The target is a DUF5348 domain-containing protein from Bacillus, possibly a single domain of it: MELTVLNGGLKENRLRLVPKRIRIKKAPVEHIWYHKYIGEEFDVVDIDTYGNVRIYTNIELEHSGWLPLSDCTILKEG

The starting binder is a 113-residue nanobody: DVQLQASGGGSVQAGGSLRLSCVASQNNIYRMLLGWYRQVPGSQRERVALILMSRIFLAGSVEGRFTISRDNAKNSIYLQMNNLKPEDSAVYYCRAIFRGSYWGQGTQVTVSS

Predicted complex (target, then binder):
Amino acid sequence: MELTVLNGGLKENRLRLVPKRIRIKKAPVEHIWYHKYIGEEFDVVDIDTYGNVRIYTNIELEHSGWLPLSDCTILKEG
Amino acid sequence: DVQLQASGGGSVQAGGSLRLSCVASQNNIYRMLLGWYRQVPGSQRERVALILMSRIFLAGSVEGRFTISRDNAKNSIYLQMNNLKPEDSAVYYCRAIFRGSYWGQGTQVTVSS
């Protein structure tokens, strides 16, 4: 697919697949909020432009957080 | 922003059933944390039922009697309320959480003995 017209040198990223489910594989330090969830799987509910994904750890309490996709293994794309 | 429209409230006898519906203004509600809350005058809103993708939460007081469901094609969630009790009487609100928190208008449920 051809890219759209450039605006000031900007180009669109043509990612066709986005992560839908991940497993947390690592965390840089022990006190970061997702370190205790290493090995657990989560559905991806949101993605930002900086390479982070959002997951919910507890839906009853509405606890969610952002973590870098580079610390995850992608289990499903869509 | 997500706009939500709740409906289906009314008056029923104890033991009866009602089905609440809530329609969202945005598509792709599958990734939203959606649910139903209820409030009686003078109290805080309490969580009744939540749904996110395939995960469901039901408050203990309604487990076995209420069911939450989602229809992604209709951008809607539903609360099926069976075996209603007078203590279920409240204003019911639907809520969506996705990059913000959004509430629908309340719909009154009144259960008489």

Residues are numbered sequentially along each chain, not by an antibody scheme. Every structure and every effect on binding described here comes from computation rather than experiment.

The site combines a hydrophobic patch, formed by target V45 and Y56 on strands and I59 in a loop, with the acidic target residues D43, D46, E60 and E62. Binder R31 and L33 in CDR1 and L52, R55 and F57 in CDR2 cover the patch. Binder Y37 and R47 in the framework and R95 in CDR3 make polar contacts with target E62, while binder R99 pairs with target D46. This starting design is the first lead.

## Design 1: positions 50, 52 and 98

What happens with L50→H/L52→Y/F98→N? Predicted affinity falls sharply. In the starting design, binder L50 rests against target E60, L52 against target V45, Y56 and I59, and F98 against target D46. The variant cannot be placed reliably, so its contacts are unknown. Adding polarity at these hydrophobic positions may be the cost, but no substitution can be singled out.

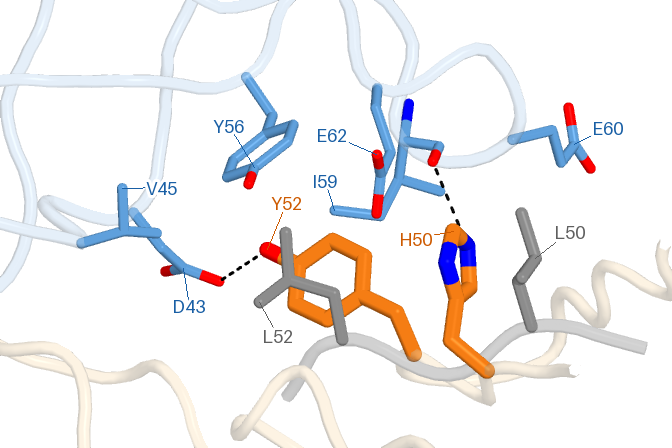
L52→Y and L50→H are shown near target V45, Y56, I59 and E60, with old side chains gray, new ones orange and target residues blue. Only one of the repeated predictions is pictured each time, with dashes for its possible hydrogen bonds; the description keeps to bonds found in a majority of the models.

## Design 2: positions 52 and 95

Do the aromatic rings of L52→F/R95→Y suit the site? This design is predicted to bind far worse, and it has no dependable docked structure. Tyrosine cannot reproduce the salt bridge from binder R95 to target E62, and phenylalanine may be too bulky for the place L52 fills on the patch. Either could be responsible.

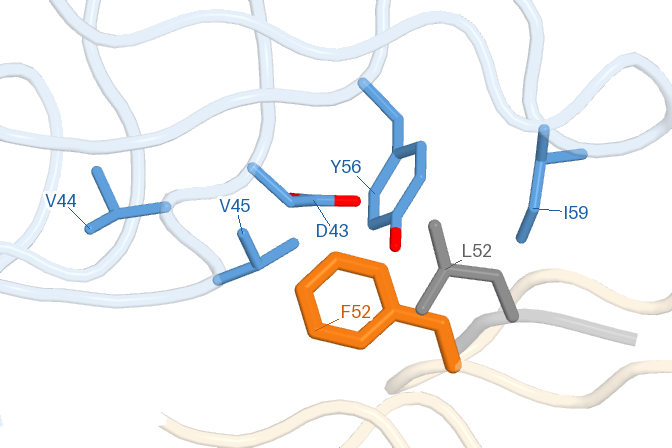
L52→F is shown with target D43, V44, V45, Y56 and I59.

## Design 3: an acid at position 33

How does L33→E fare on its own? It is predicted to diminish binding greatly. Binder L33 lies against target Y56 and E62. The new binding arrangement is uncertain, but a glutamate here would probably exchange hydrophobic contact for a partly buried negative charge beside another acid.

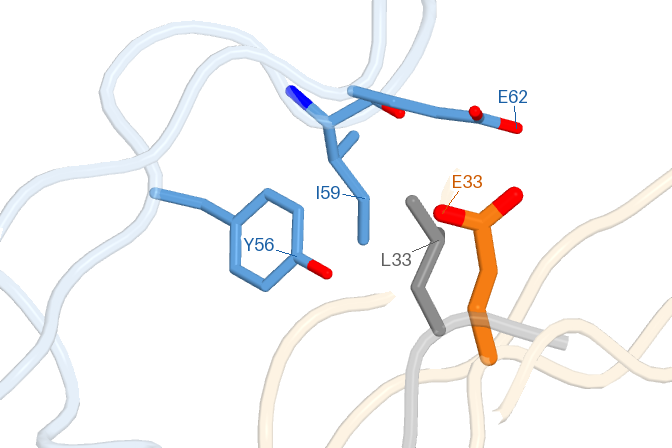
L33→E appears beside target Y56, I59 and E62.

## Design 4: positions 30 and 57

What does Y30→D/F57→V do? Predicted affinity rises, and this design becomes the current lead. Binder V57 touches target I59 and E60 as phenylalanine does, while position 30 has no consistent contact in either form.

Elsewhere, binder R31 gains contact with target V18 and a hydrogen bond to the P19 backbone, and binder R47 loses its salt bridge to target E62 while settling against E60. These mixed changes do not reveal which substitution helps.

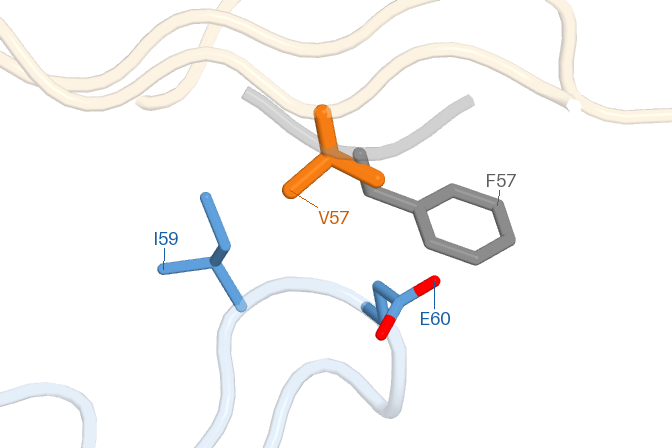
F57→V is drawn with target I59 and E60.

## Design 5: positions 53 and 55

Does shortening side chains with M53→A/R55→K matter? Predicted affinity stays about level, so the current lead stands. Binder A53 still reaches target D43, whereas K55 only grazes target I59, which the arginine lies against. Binder D30 gains a salt bridge to target K20, and binder Y37 loses its hydrogen bond to target E62, so gains and losses may cancel.

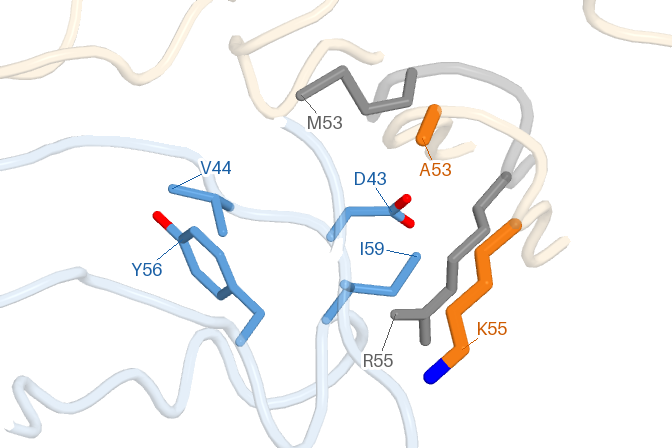
R55→K and M53→A are shown with target D43, V44, Y56 and I59.

## Design 6: tyrosine at position 33

What follows from L33→Y? The design is predicted to bind much worse. Binder L33 sits against target Y56 in the current lead, and the variant yields no trustworthy placement. A plausible reading is that a large, rigid ring with a polar tip does not fit the space that leucine occupies.

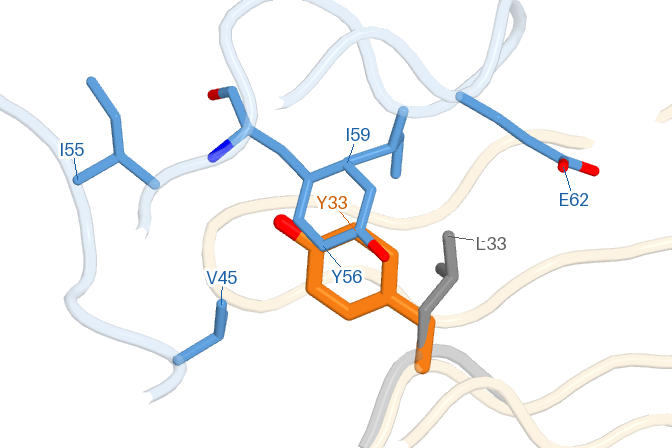
L33→Y, laid onto the earlier design's pose, is shown with target V45, I55, Y56, I59 and E62.

## Design 7: positions 31 and 99

How does the interface respond to R31→K/R99→Q? Predicted affinity drops steeply. Binder R31 hydrogen-bonds to the target backbone at V18, P19 and V44. Lysine keeps contact with target V45 but loses those bonds, and its charge lies near the similarly charged target K20. Binder Q99 offers target D46 a hydrogen bond in place of a salt bridge. Arginine's broad, charged tip probably suits these spots, though the two effects cannot be separated.

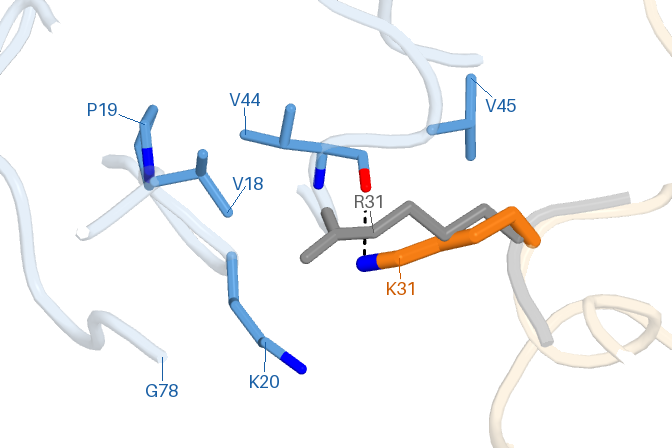
R31→K is shown among target V18, P19, K20, V44 and V45.

## Design 8: position 97

What is the effect of adding a positive charge with I97→K? Predicted binding is essentially unchanged, and the current lead stays. Binder I97 simply leans on target E62, whereas K97 forms a salt bridge with it. That may add little because charged groups must shed water to pair, and binder R95 already engages the same acid.

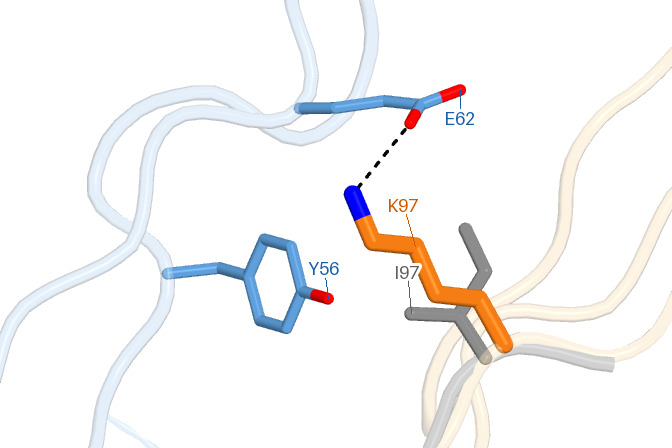
I97→K appears with target Y56 and E62.

## Design 9: positions 54, 55 and 97

And what about the set of lysines S54→K/R55→K/I97→K? Together they are predicted to boost binding, and all are carried into the current lead. Binder K97 again bridges to target E62, K55 only brushes target I59, and position 54 makes no lasting contact before or after.

Since I97→K is neutral alone and R55→K is neutral alongside M53→A, the gain may involve K54 or the combination. Extra positive charge near an acidic surface is one possible reason, but the contacts do not settle it.

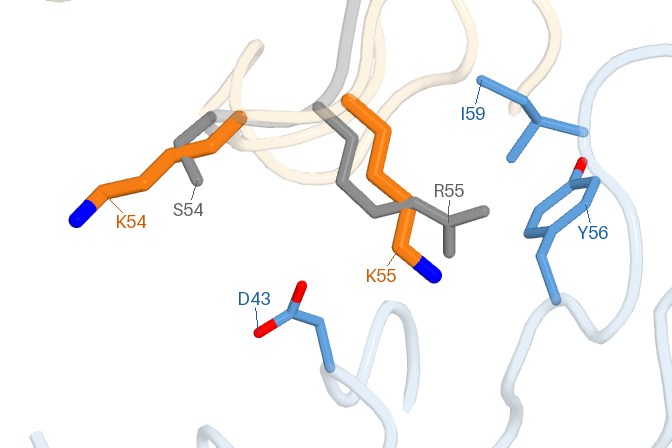
R55→K and S54→K are drawn with target D43, Y56 and I59.

## Design 10: positions 33 and 50

Where does the hydrophobic exchange L33→F/L50→M take the design? It is predicted to bind far worse. Binder F33 keeps leucine's contacts with target Y56 and E62, and M50 presses on target I59, which L50 hardly reaches. Binder R47, however, loses a salt bridge to target E60. Given the tyrosine result, a ring at position 33 may disturb the fit, although methionine could also contribute.

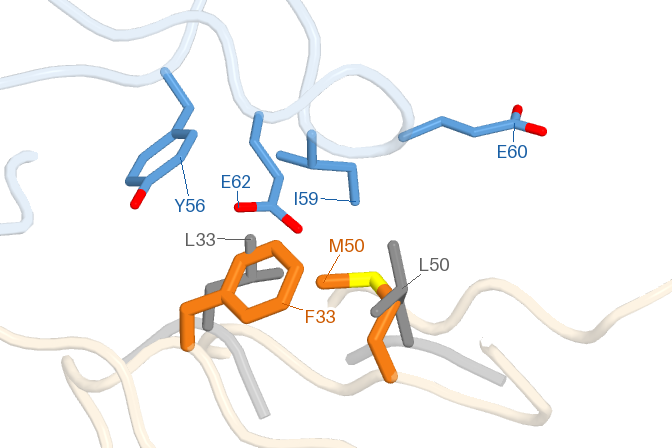
L33→F and L50→M are shown with target Y56, I59, E60 and E62.

## Design 11: positions 97 and 98

What comes of reversing a charge and enlarging a ring with K97→E/F98→W? Predicted affinity holds about steady, and neither substitution is kept. Binder E97 gives up target E62 but finds a salt bridge to target R54 and a hydrogen bond to target Y56. Binder W98 rests on target D46 as F98 does. With partners of both signs in reach, position 97 seems to accept either charge.

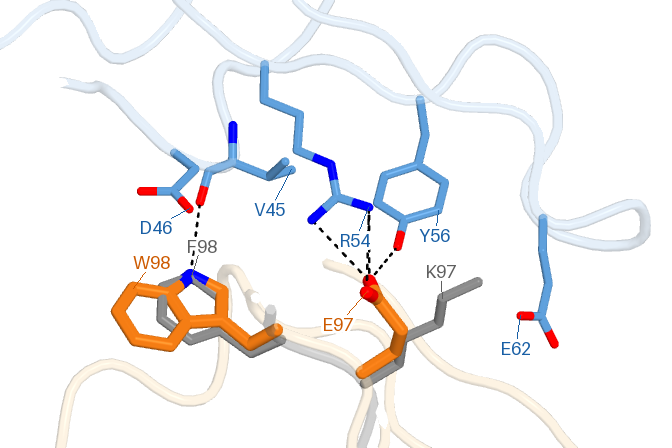
F98→W and K97→E appear with target V45, D46, R54, Y56 and E62.

## Design 12: position 53

What does M53→A do by itself? The design is predicted to bind about as well as the current lead, which remains in place. Alanine keeps methionine's contact with target D43. The binder shifts, and its R31 gains hydrogen bonds to the backbone of target V18 and P19. As in design 5, the long side chain appears dispensable.

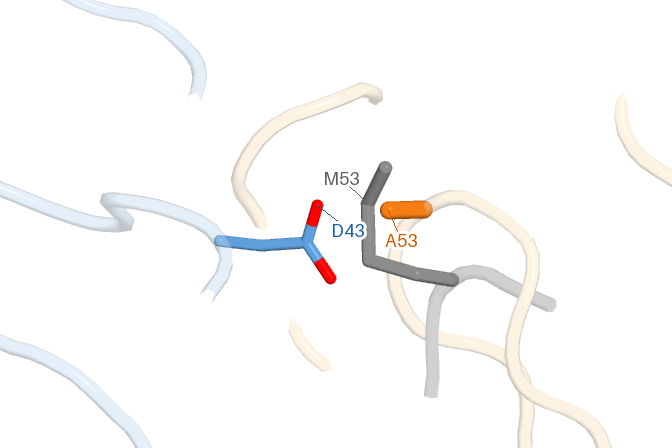
M53→A is shown next to target D43.

## Design 13: position 101

Does the extra methyl group of S101→T make a difference? Predicted affinity rises, making this design the current lead. Neither serine nor threonine touches the target consistently. Elsewhere, binder R47 moves its salt bridge from target E60 to E62. Threonine might influence the shape of CDR3, but no direct contact explains the gain.

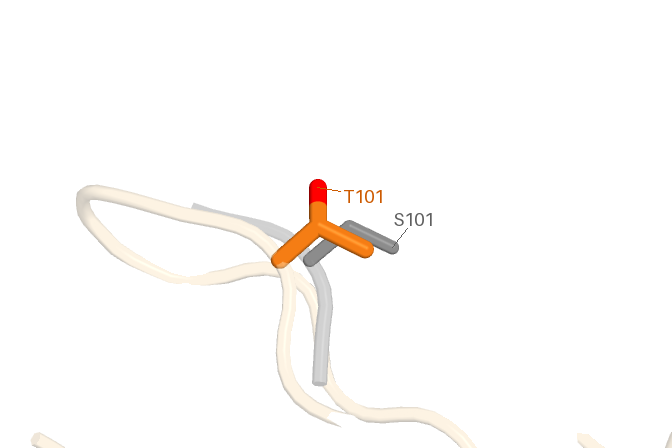
S101→T is shown with no target residue close enough to be drawn.

## Design 14: position 52

How does the smaller side chain of L52→V perform? It is predicted to diminish binding. Binder L52 spans target V45, Y56 and I59, while valine no longer reaches V45. Binder R31 also loses its hydrogen bonds to the backbone of target K20 and V44. Leucine's length probably helps to seat this side of the interface.

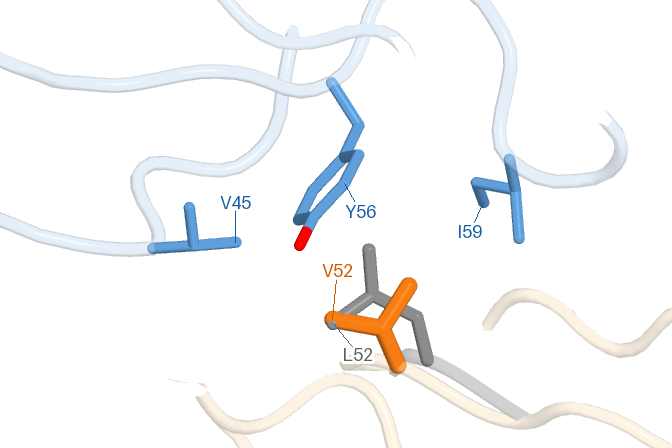
L52→V is drawn with target V45, Y56 and I59.

## Design 15: proline at position 33

What is the result of L33→P? Predicted affinity falls. Binder P33 keeps contact with target Y56 but exchanges target E62 for I59, and binder V57 loses its own contact with that isoleucine. Proline is compact and nonpolar, which may be why it costs less than glutamate or tyrosine, but it lacks leucine's reach and constrains the backbone.

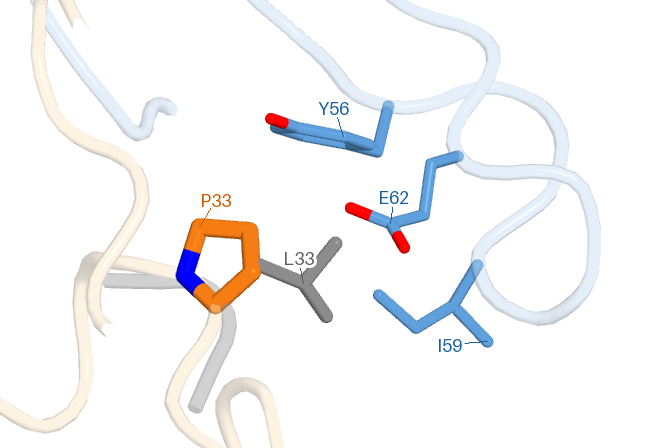
L33→P appears with target Y56, I59 and E62.

## Design 16: positions 50 and 52

How does the patch receive L50→F/L52→F? The pair is predicted to diminish binding substantially. Binder F50 meets target E62, which leucine only skims, and F52 adds target D43 to the contacts of L52. Meanwhile, binder R31 comes away from target V45, and binder V57 from target I59. The rings may be making their contacts at the expense of their neighbours.

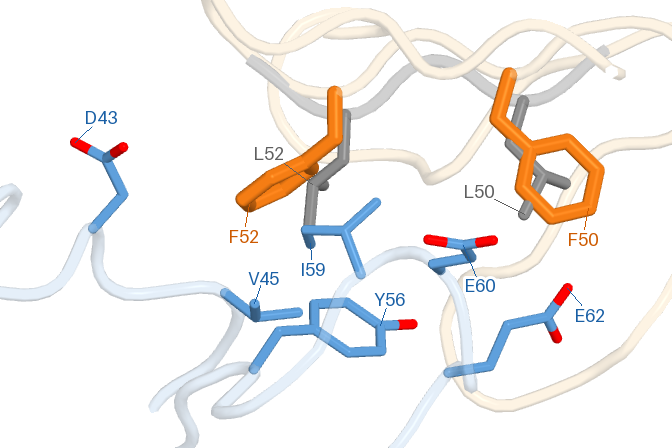
L52→F and L50→F are shown with target D43, V45, Y56, I59, E60 and E62.

## Design 17: positions 57, 97 and 101

What if V57→F/K97→I/T101→S restores the starting residues at these positions? Predicted affinity falls a long way. Binder F57 still touches target I59 and E60, I97 touches target E62 without a salt bridge, and position 101 still lacks a stable contact. Binder R31 also loses contact with target K20. The loss agrees with the gains in designs 4, 9 and 13, but cannot be divided among the reversions.

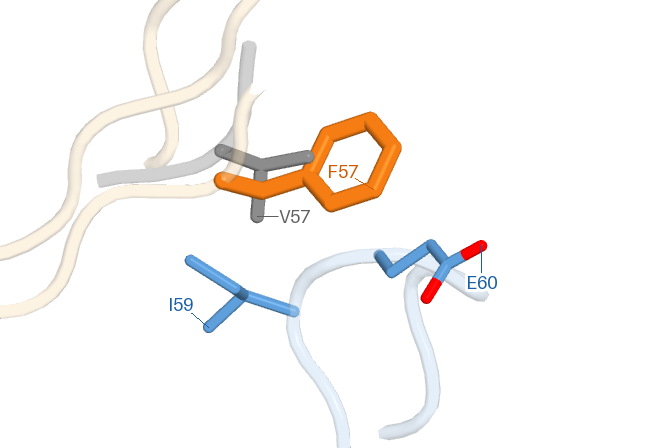
V57→F is drawn beside target I59 and E60.

## What the target wants

The best design overall is design 13, which carries Y30→D/S54→K/R55→K/F57→V/I97→K/S101→T. It is predicted to bind far better than the start, and its interface is modelled with confidence.

Its sequence is: DVQLQASGGGSVQAGGSLRLSCVASQNNIDRMLLGWYRQVPGSQRERVALILMKKIVLAGSVEGRFTISRDNAKNSIYLQMNNLKPEDSAVYYCRAKFRGTYWGQGTQVTVSS

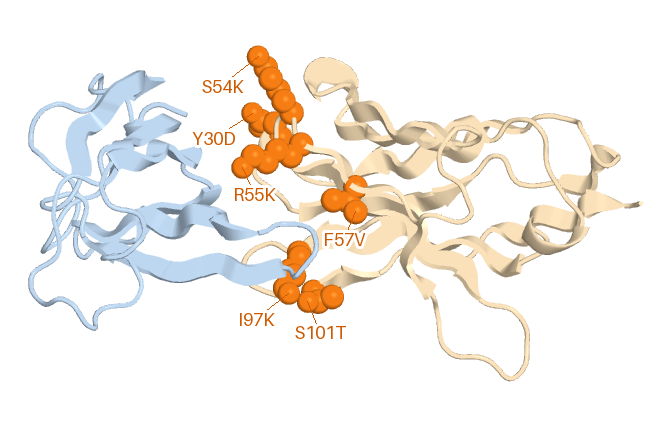
The whole final complex is shown with the target pale blue, the binder pale orange and the side chains that differ from the start as orange spheres.

The predictions favor medium-sized aliphatic side chains over target V45, Y56 and I59. Leucine is preferred at binder positions 33 and 52, where every design with a replacement fares worse. Valine serves at binder position 57, although its effect is never isolated.

Around that core, the predictions favor basic residues and hydrogen-bond donors. Binder R31 holds the target backbone, and binder R99 pairs with target D46 beside an aromatic side chain at binder position 98. Binder Y37, R47, R95 and K97 gather around target E62. Binder positions 53 and 97 appear tolerant, and threonine is favored at 101 despite having no consistent contact.

The predictions argue against an acid, proline or aromatic ring at binder position 33, and against shortening L52. On the evidence of combined substitutions, they also argue against rings at binder positions 50 and 52, and against giving up R31 and R99 together.